# Swaps in a minibinder against a DUF2255 family protein

The starting design is a 63-residue minibinder directed at a DUF2255 family protein from Actinomycetes.

Target sequence: MTLAQARTQTCTVITRGRRTGAHHVTRVWFTVIDAHFYAASRRGLQGDWLQNALHSGSLEVRAMGSSWRGPASLVAVEDAPRVVEAFAEKYYKHPKVIAAWRQHAPTFVEVDLREQNAAT

Starting binder sequence: QDDLFAVEGPMPAKEVRRKMKEVIKLIKSGKASQEALEFFDFLKDYIEYMGMKKVAKEVKKLL

Backbone model:
Amino acid sequence: MTLAQARTQTCTVITRGRRTGAHHVTRVWFTVIDAHFYAASRRGLQGDWLQNALHSGSLEVRAMGSSWRGPASLVAVEDAPRVVEAFAEKYYKHPKVIAAWRQHAPTFVEVDLREQNAAT
Amino acid sequence: QDDLFAVEGPMPAKEVRRKMKEVIKLIKSGKASQEALEFFDFLKDYIEYMGMKKVAKEVKKLL
């Protein structure tokens, strides 16, 4: 993922429904740290895309016409403050959201983007 | 305009078509913000992955 792709305000995450196999296509806030992608779930564990990603163990991410897929897992609660600060750096123009997240971090998904490029 | 970029849940093809037409109008007029350009990219992915073939054909004609 290039610097320009990582600097878009949102990206698209794509999952498949656990029962139907139908695609779920969602816009999310995200940040990237050392080839690890982090997306915030507005609905947390109640969100379909997050539940689908955890069920399959992977997430497809798209930005600026490019696609990545990698292993997906929840960010542990003890690691959430580090991820909030990475979002604060990127989304510095949204101080009220960041302040709220410092008090009560949303659920984050981590995606390891390194694995999807290893087989070239 | 304020609801153009709002997506609360699954969108039927009619809603996707309407939103895409409005975003393309903004792009062609030279009035598209960065948010509109990102939403255009999102709608393209949405159309593709949701299998909206009629909408995809209409979008190609508008571009």

The binder sits mainly on its second helix. Its Phe42, Tyr46, Tyr49 and Met50 cover a strand surface around target Thr12, Ile14, His23 and Val25, while its Asp45 forms a salt bridge with target Arg62. In the binder's N-terminal loop, the backbone of Phe5 hydrogen-bonds to target Arg27.

All structures and binding effects described here come from computation, not laboratory measurement. Each mutant is built on and compared with the current lead, initially the starting design.

## Glu8Asp

Binder Glu8, in the loop, only grazes target Arg42. The swap may leave the binder about as potent as the current lead, which is retained. Asp8 finds no lasting partner, and shortening such a loosely engaged side chain probably costs little.

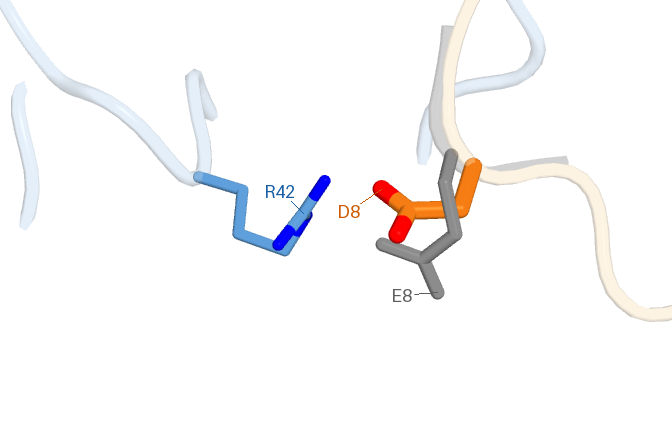
Glu8Asp near target Arg42, with the old side chain in gray, the new one in orange and target residues in blue. Here and below, any dashes link polar atoms that lie close in one sampled model; the text follows the consensus of the predictions, so the two can differ.

## Glu38Gln and Asp41Ala

On the helix, Glu38 lies against target Thr8 and Gln9 and hydrogen-bonds to target Gln9 and Thr10. Asp41 brushes target Met64. Predicted binding deteriorates versus the current lead, and neither swap is kept. The mutant cannot be placed reliably on the target, so contacts offer no explanation.

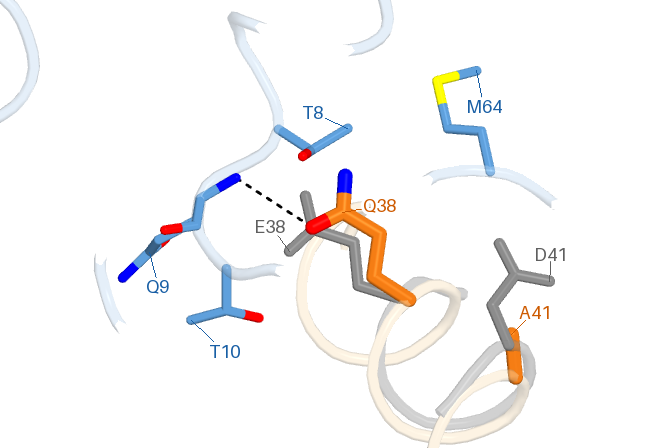
Glu38Gln and Asp41Ala with target Thr8, Gln9, Thr10 and Met64.

## Glu38Ser and Phe39Lys

Glu38 bonds to the target loop at Gln9 and Thr10, and Phe39 rests against target Arg27. The pair likely favors complex formation, and this mutant becomes the current lead.

Ser38 keeps hydrogen bonds to target Thr10, and Lys39 still meets target Arg27. The binder shifts: Phe5 exchanges its bond to target Arg27 for contact with target Arg42, Asp41 bonds to the target Met64 backbone, and Asp45 bonds to target Thr12. Less bulk may let the helix settle better, though neither swap can be credited alone.

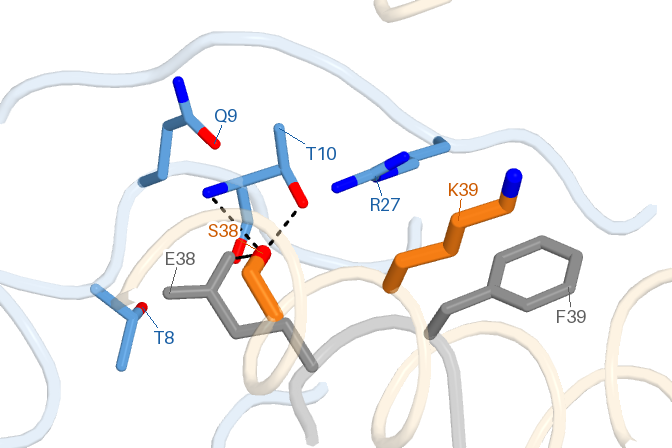
Glu38Ser and Phe39Lys with target Thr8, Gln9, Thr10 and Arg27.

## Phe5Tyr and Ala6Glu

Phe5 now nestles against target Ala40, Arg42 and Trp101, while Ala6 hardly reaches target Arg27. With these swaps, binding is expected to increase, and both are carried forward.

Tyr5 adds contact with target Trp29 and Pro106 and pairs its backbone with that of Trp29. Glu6 lies along target Ser41, Arg42 and Trp49, hydrogen-bonding to the Arg42 backbone and to Trp49. Binder Val7 also gains a backbone bond with target Arg27. Together the swaps appear to make the loop a second anchor.

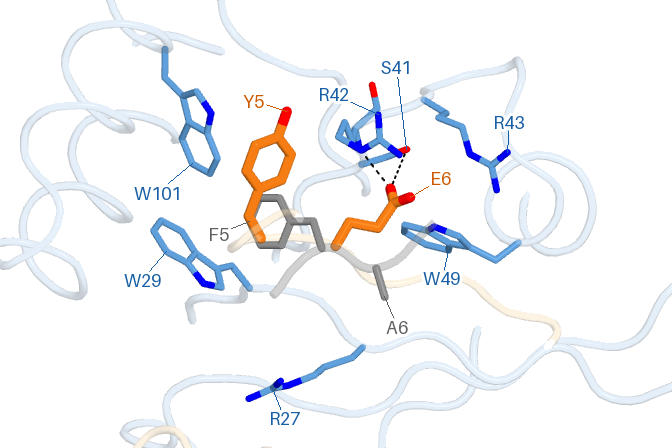
Phe5Tyr and Ala6Glu with target Arg27, Trp29, Ser41, Arg42, Arg43, Trp49 and Trp101.

## Ser38Leu and Tyr46Met

Ser38 hydrogen-bonds to target Thr10, and Tyr46 covers target Val25. These swaps may make the binder far less potent than the current lead, so they are dropped. Met46 still reaches target Val25, but Leu38 merely leans on target Gln9. Losing the serine's hydrogen bonds is a plausible cause, although the removed aromatic ring could also matter.

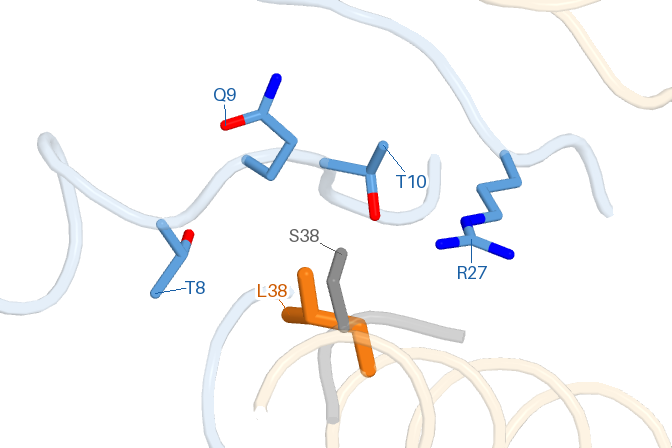
Ser38Leu with target Thr8, Gln9, Thr10 and Arg27.

## Ser38Asp and Asp45Phe

Ser38 engages target Thr10, while Asp45 bonds to target Thr12 and pairs with target Arg62. Modelled binding falls sharply, and the current lead stands. Asp38 bonds to the backbone of target Gln9 and Thr10. Phe45 spreads over target Thr12, Ile14, Val25 and Arg62, but the added nonpolar contact may not repay the lost salt bridge and hydrogen bond.

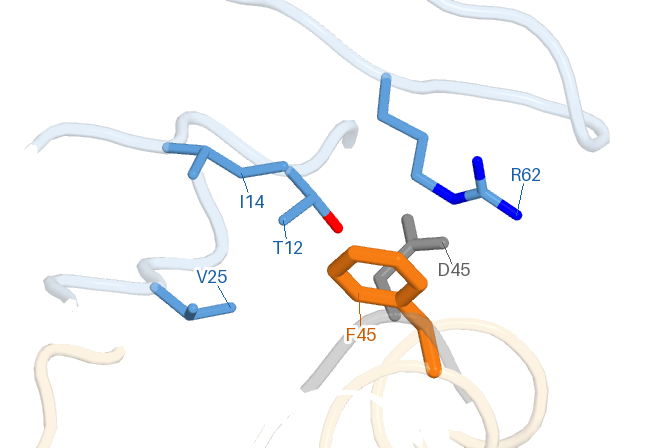
Asp45Phe with target Thr12, Ile14, Val25 and Arg62.

## Val7Asp and Asp41Ile

Val7 pairs backbone to backbone with target Arg27, and Asp41 bonds to the target Met64 backbone. The combination likely disfavors complex formation strongly and is discarded. Asp7 only skims target Thr26 and Arg42, and Ile41 has no stable partner. The lost pairing may loosen the loop, but the two effects cannot be separated.

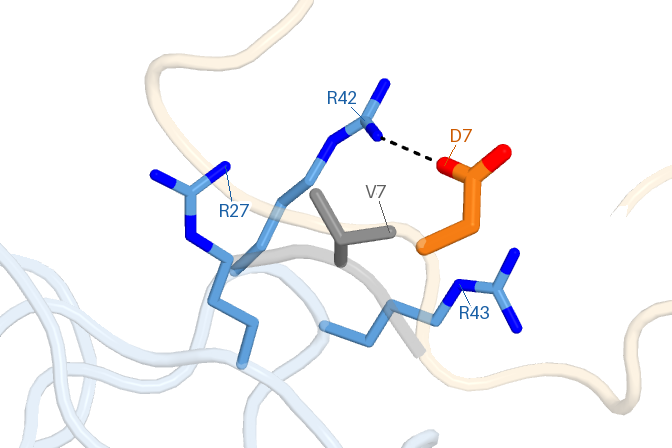
Val7Asp with target Arg27, Arg42 and Arg43.

## Tyr46Trp

Tyr46 sits against target Val25. With tryptophan here, binding is expected to decrease, so tyrosine stays. Trp46 makes the same contact, while binder Phe42 loses touch with target Thr12. The larger ring may disturb the neighboring fit without adding anything.

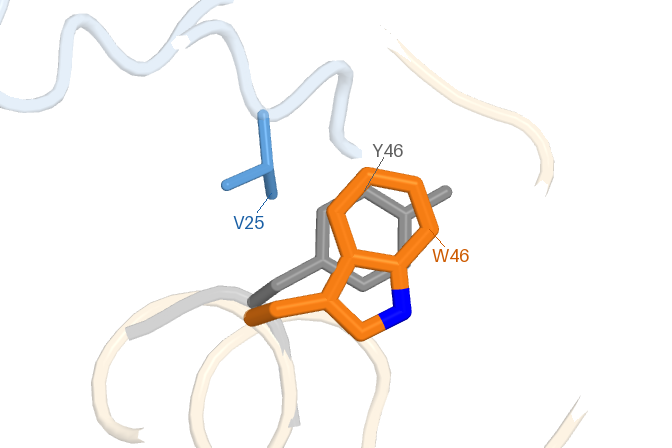
Tyr46Trp with target Val25.

## Glu8Phe

In the current lead, Glu8 touches target Thr26 and Trp49 and forms a salt bridge with target Arg43. It also bonds to the backbone of target Asp48 and Trp49, despite the like charge of Asp48. The swap may render the binder much less potent and is not kept.

Phe8 retains only the contact with target Thr26, probably because a ring cannot replace the carboxylate's polar bonds. Glu8Asp was tolerated, but it kept the charge and was tested before the loop engaged this site.

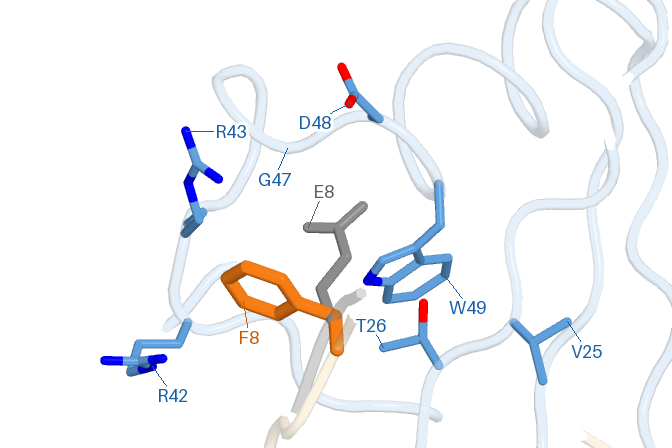
Glu8Phe with target Thr26, Arg43, Asp48 and Trp49.

## Glu6Leu

Glu6 hydrogen-bonds to target Trp49 and the target Arg42 backbone. Predicted binding weakens, and glutamate is retained. Leu6 makes only glancing contacts, and binder Tyr5 loses its backbone bond with target Trp29 and its hold on target Ala40 and Trp101. This suggests that Glu6 helps seat its neighbor as well as itself.

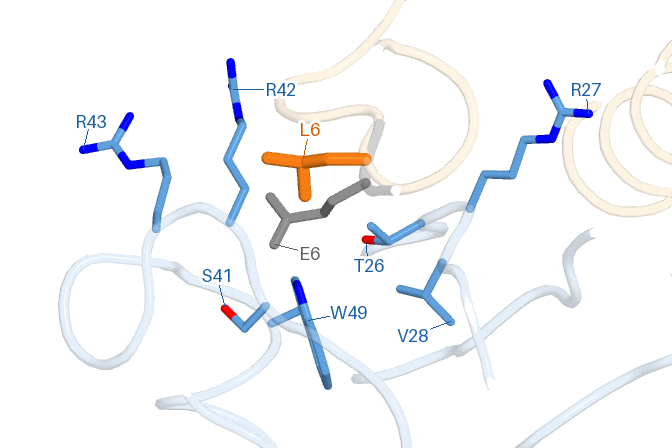
Glu6Leu with target Arg27, Ser41, Arg42, Arg43 and Trp49.

## Glu35Gln and Tyr49Pro

Glu35 touches target Gln9. Tyr49 lies across target Ile14, His23, Glu60 and Arg62, hydrogen-bonding to all but Ile14. The pair likely disfavors complex formation by a wide margin and is set aside. No dependable placement emerges. Proline removes the ring and tends to break helices, making it the likelier cause, though it is not tested alone.

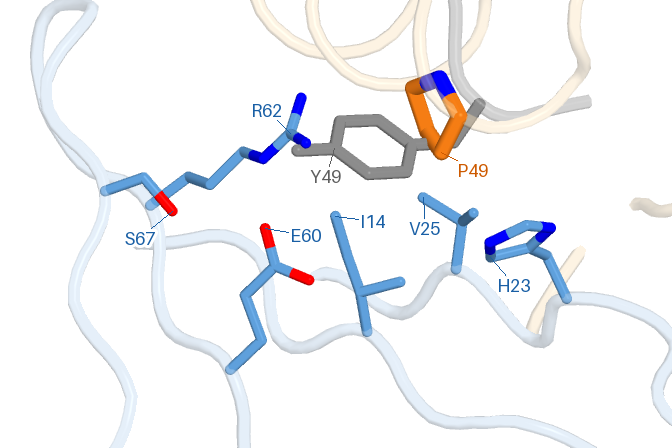
Tyr49Pro with target Ile14, His23, Glu60 and Arg62.

## Tyr5Leu and Val7Trp

Tyr5 occupies the site around target Trp29 and Trp101, and the backbones of Tyr5 and Val7 pair with target Trp29 and Arg27, respectively. Binding is expected to drop, leaving the current lead in place. Leu5 just brushes target Arg27, and Trp7 grazes target Val25 and Thr26. Both backbone pairings vanish, suggesting that they depend on side chains that fit.

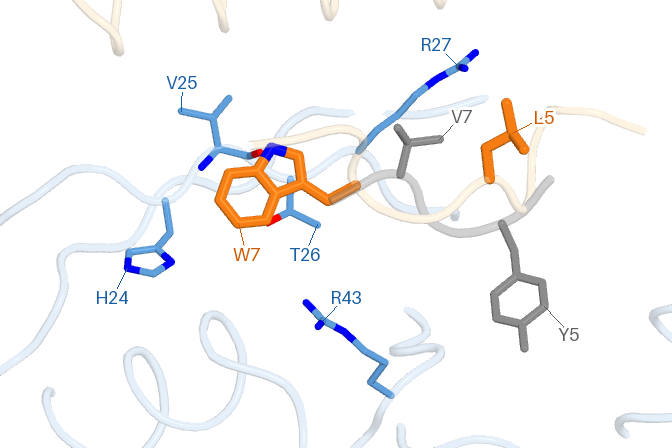
Tyr5Leu and Val7Trp with target Val25, Thr26, Arg27 and Arg43, the old binder overlaid on the new pose.

## Lys39Gly

Lys39 rests against target Arg27. The swap may render the binder more potent, and this mutant becomes the current lead.

Gly39 has little contact with target Arg27, which now hydrogen-bonds to binder Ser38. Glu6 gains a bond to the target Arg43 backbone, while Asp41 loses its bond to target Met64. Removing a long, positive side chain probably relieves crowding or repulsion beside the arginine, outweighing glycine's usual cost in a helix.

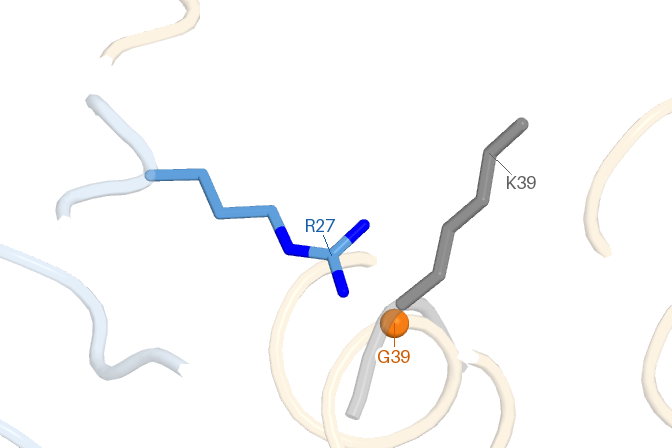
Lys39Gly with target Arg27.

## Asp2Glu and Asp45Met

The Asp2 backbone bonds to target His94, and Asp45 holds target Thr12 and Arg62. Computed binding deteriorates greatly, so neither swap is kept. Glu2 only skims target Arg42. Met45 stays against target Thr12 and Arg62 without the hydrogen bond or salt bridge. As with Asp45Phe, the missing carboxylate is a likely contributor, but the other swap may share the blame.

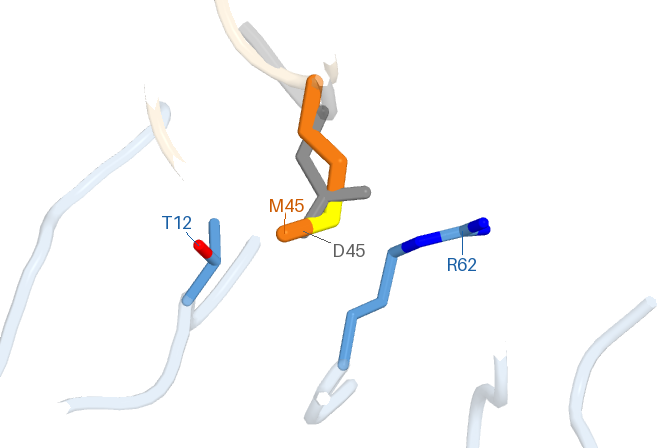
Asp45Met with target Thr12 and Arg62.

## Glu8Thr and Asp45Ser

Glu8 bonds to the backbone of target Asp48 and Trp49, and Asp45 forms its salt bridge with target Arg62. The pair likely impairs complex formation severely and is rejected. Thr8 hydrogen-bonds to target Thr26 and Ser45 to target Arg62, but the original backbone bonds and salt bridge are gone. Short, neutral hydroxyls seem poor substitutes for an acid at one or both sites.

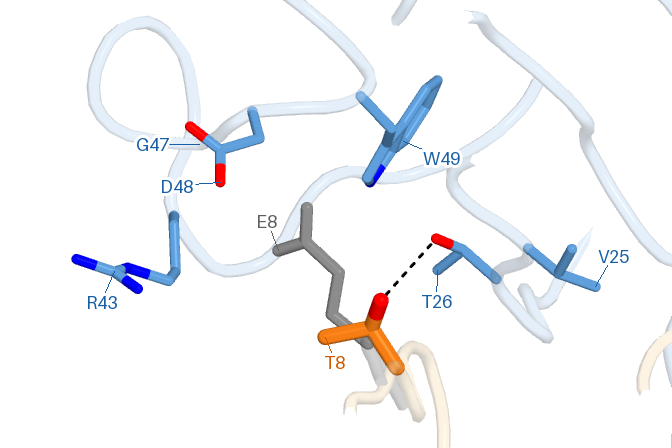
Glu8Thr with target Thr26, Arg43, Asp48 and Trp49.

## Glu6Val and Val7Glu

Glu6 bonds to target Trp49 and the backbone of target Arg42 and Arg43, while Val7 pairs with target Arg27. Binding is expected to decrease, and the current lead is retained.

Glu7 takes over much of the Glu6 site, bonding to target Ser41, Arg42 and Trp49, while Val6 grazes target Arg27 and Val28. The backbone pairings with target Arg27 and Trp29 are lost. The loop apparently slips by one residue to keep a glutamate in that site.

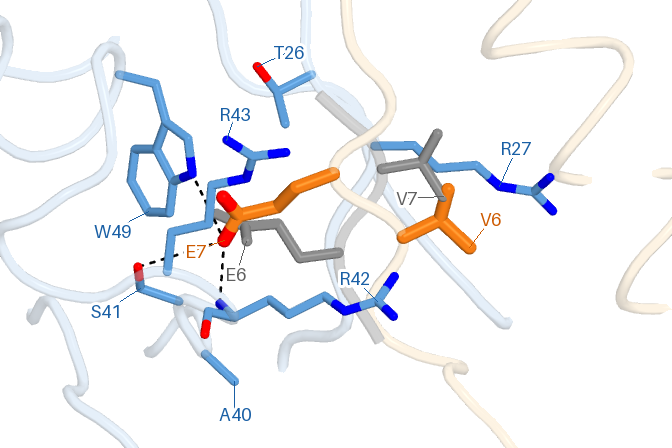
Glu6Val and Val7Glu with target Arg27, Ser41, Arg42, Arg43 and Trp49.

## The final design

The best design carries Phe5Tyr, Ala6Glu, Glu38Ser and Phe39Gly, the last reached by way of lysine. It is predicted to bind far better than the starting design, with a confidently modelled interface.

Final binder sequence: QDDLYEVEGPMPAKEVRRKMKEVIKLIKSGKASQEALSGFDFLKDYIEYMGMKKVAKEVKKLL

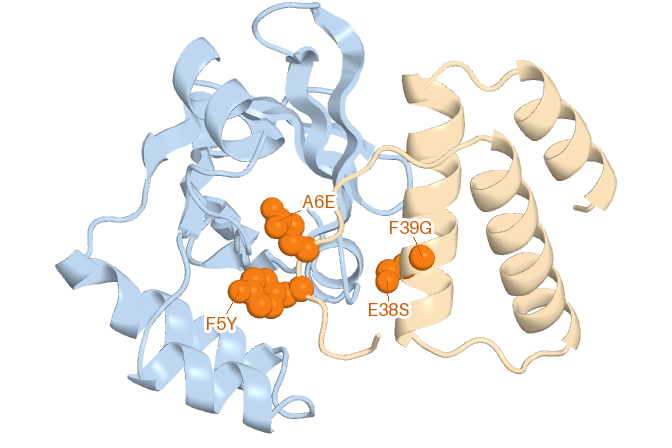
The final complex, with the target in pale blue, the binder in pale orange and side chains that differ from the start as orange spheres.

## What the target wants from a binder

The predictions favor a binder held by both loop and helix. In the loop, they favor tyrosine at position 5 against target Trp29 and Trp101, with Val7 preserving the backbone pairing to target Arg27. Glutamates at 6 and 8 supply hydrogen bonds around target Arg42, Arg43, Asp48 and Trp49.

On the helix, they favor a small hydroxyl at 38 for target Thr10, glycine at 39 beside target Arg27, and aspartate at 45 for target Thr12 and Arg62. Phe42, Tyr46, Tyr49 and Met50 cover the strand surface, although Phe42 and Met50 are never varied.

The predictions argue against nonpolar side chains at 6 or 8, shifting the glutamate from 6 to 7, tryptophan at 46 and lysine at 39. On evidence from paired swaps only, they also discourage losing the acid at 45, larger residues at 38 and proline at 49.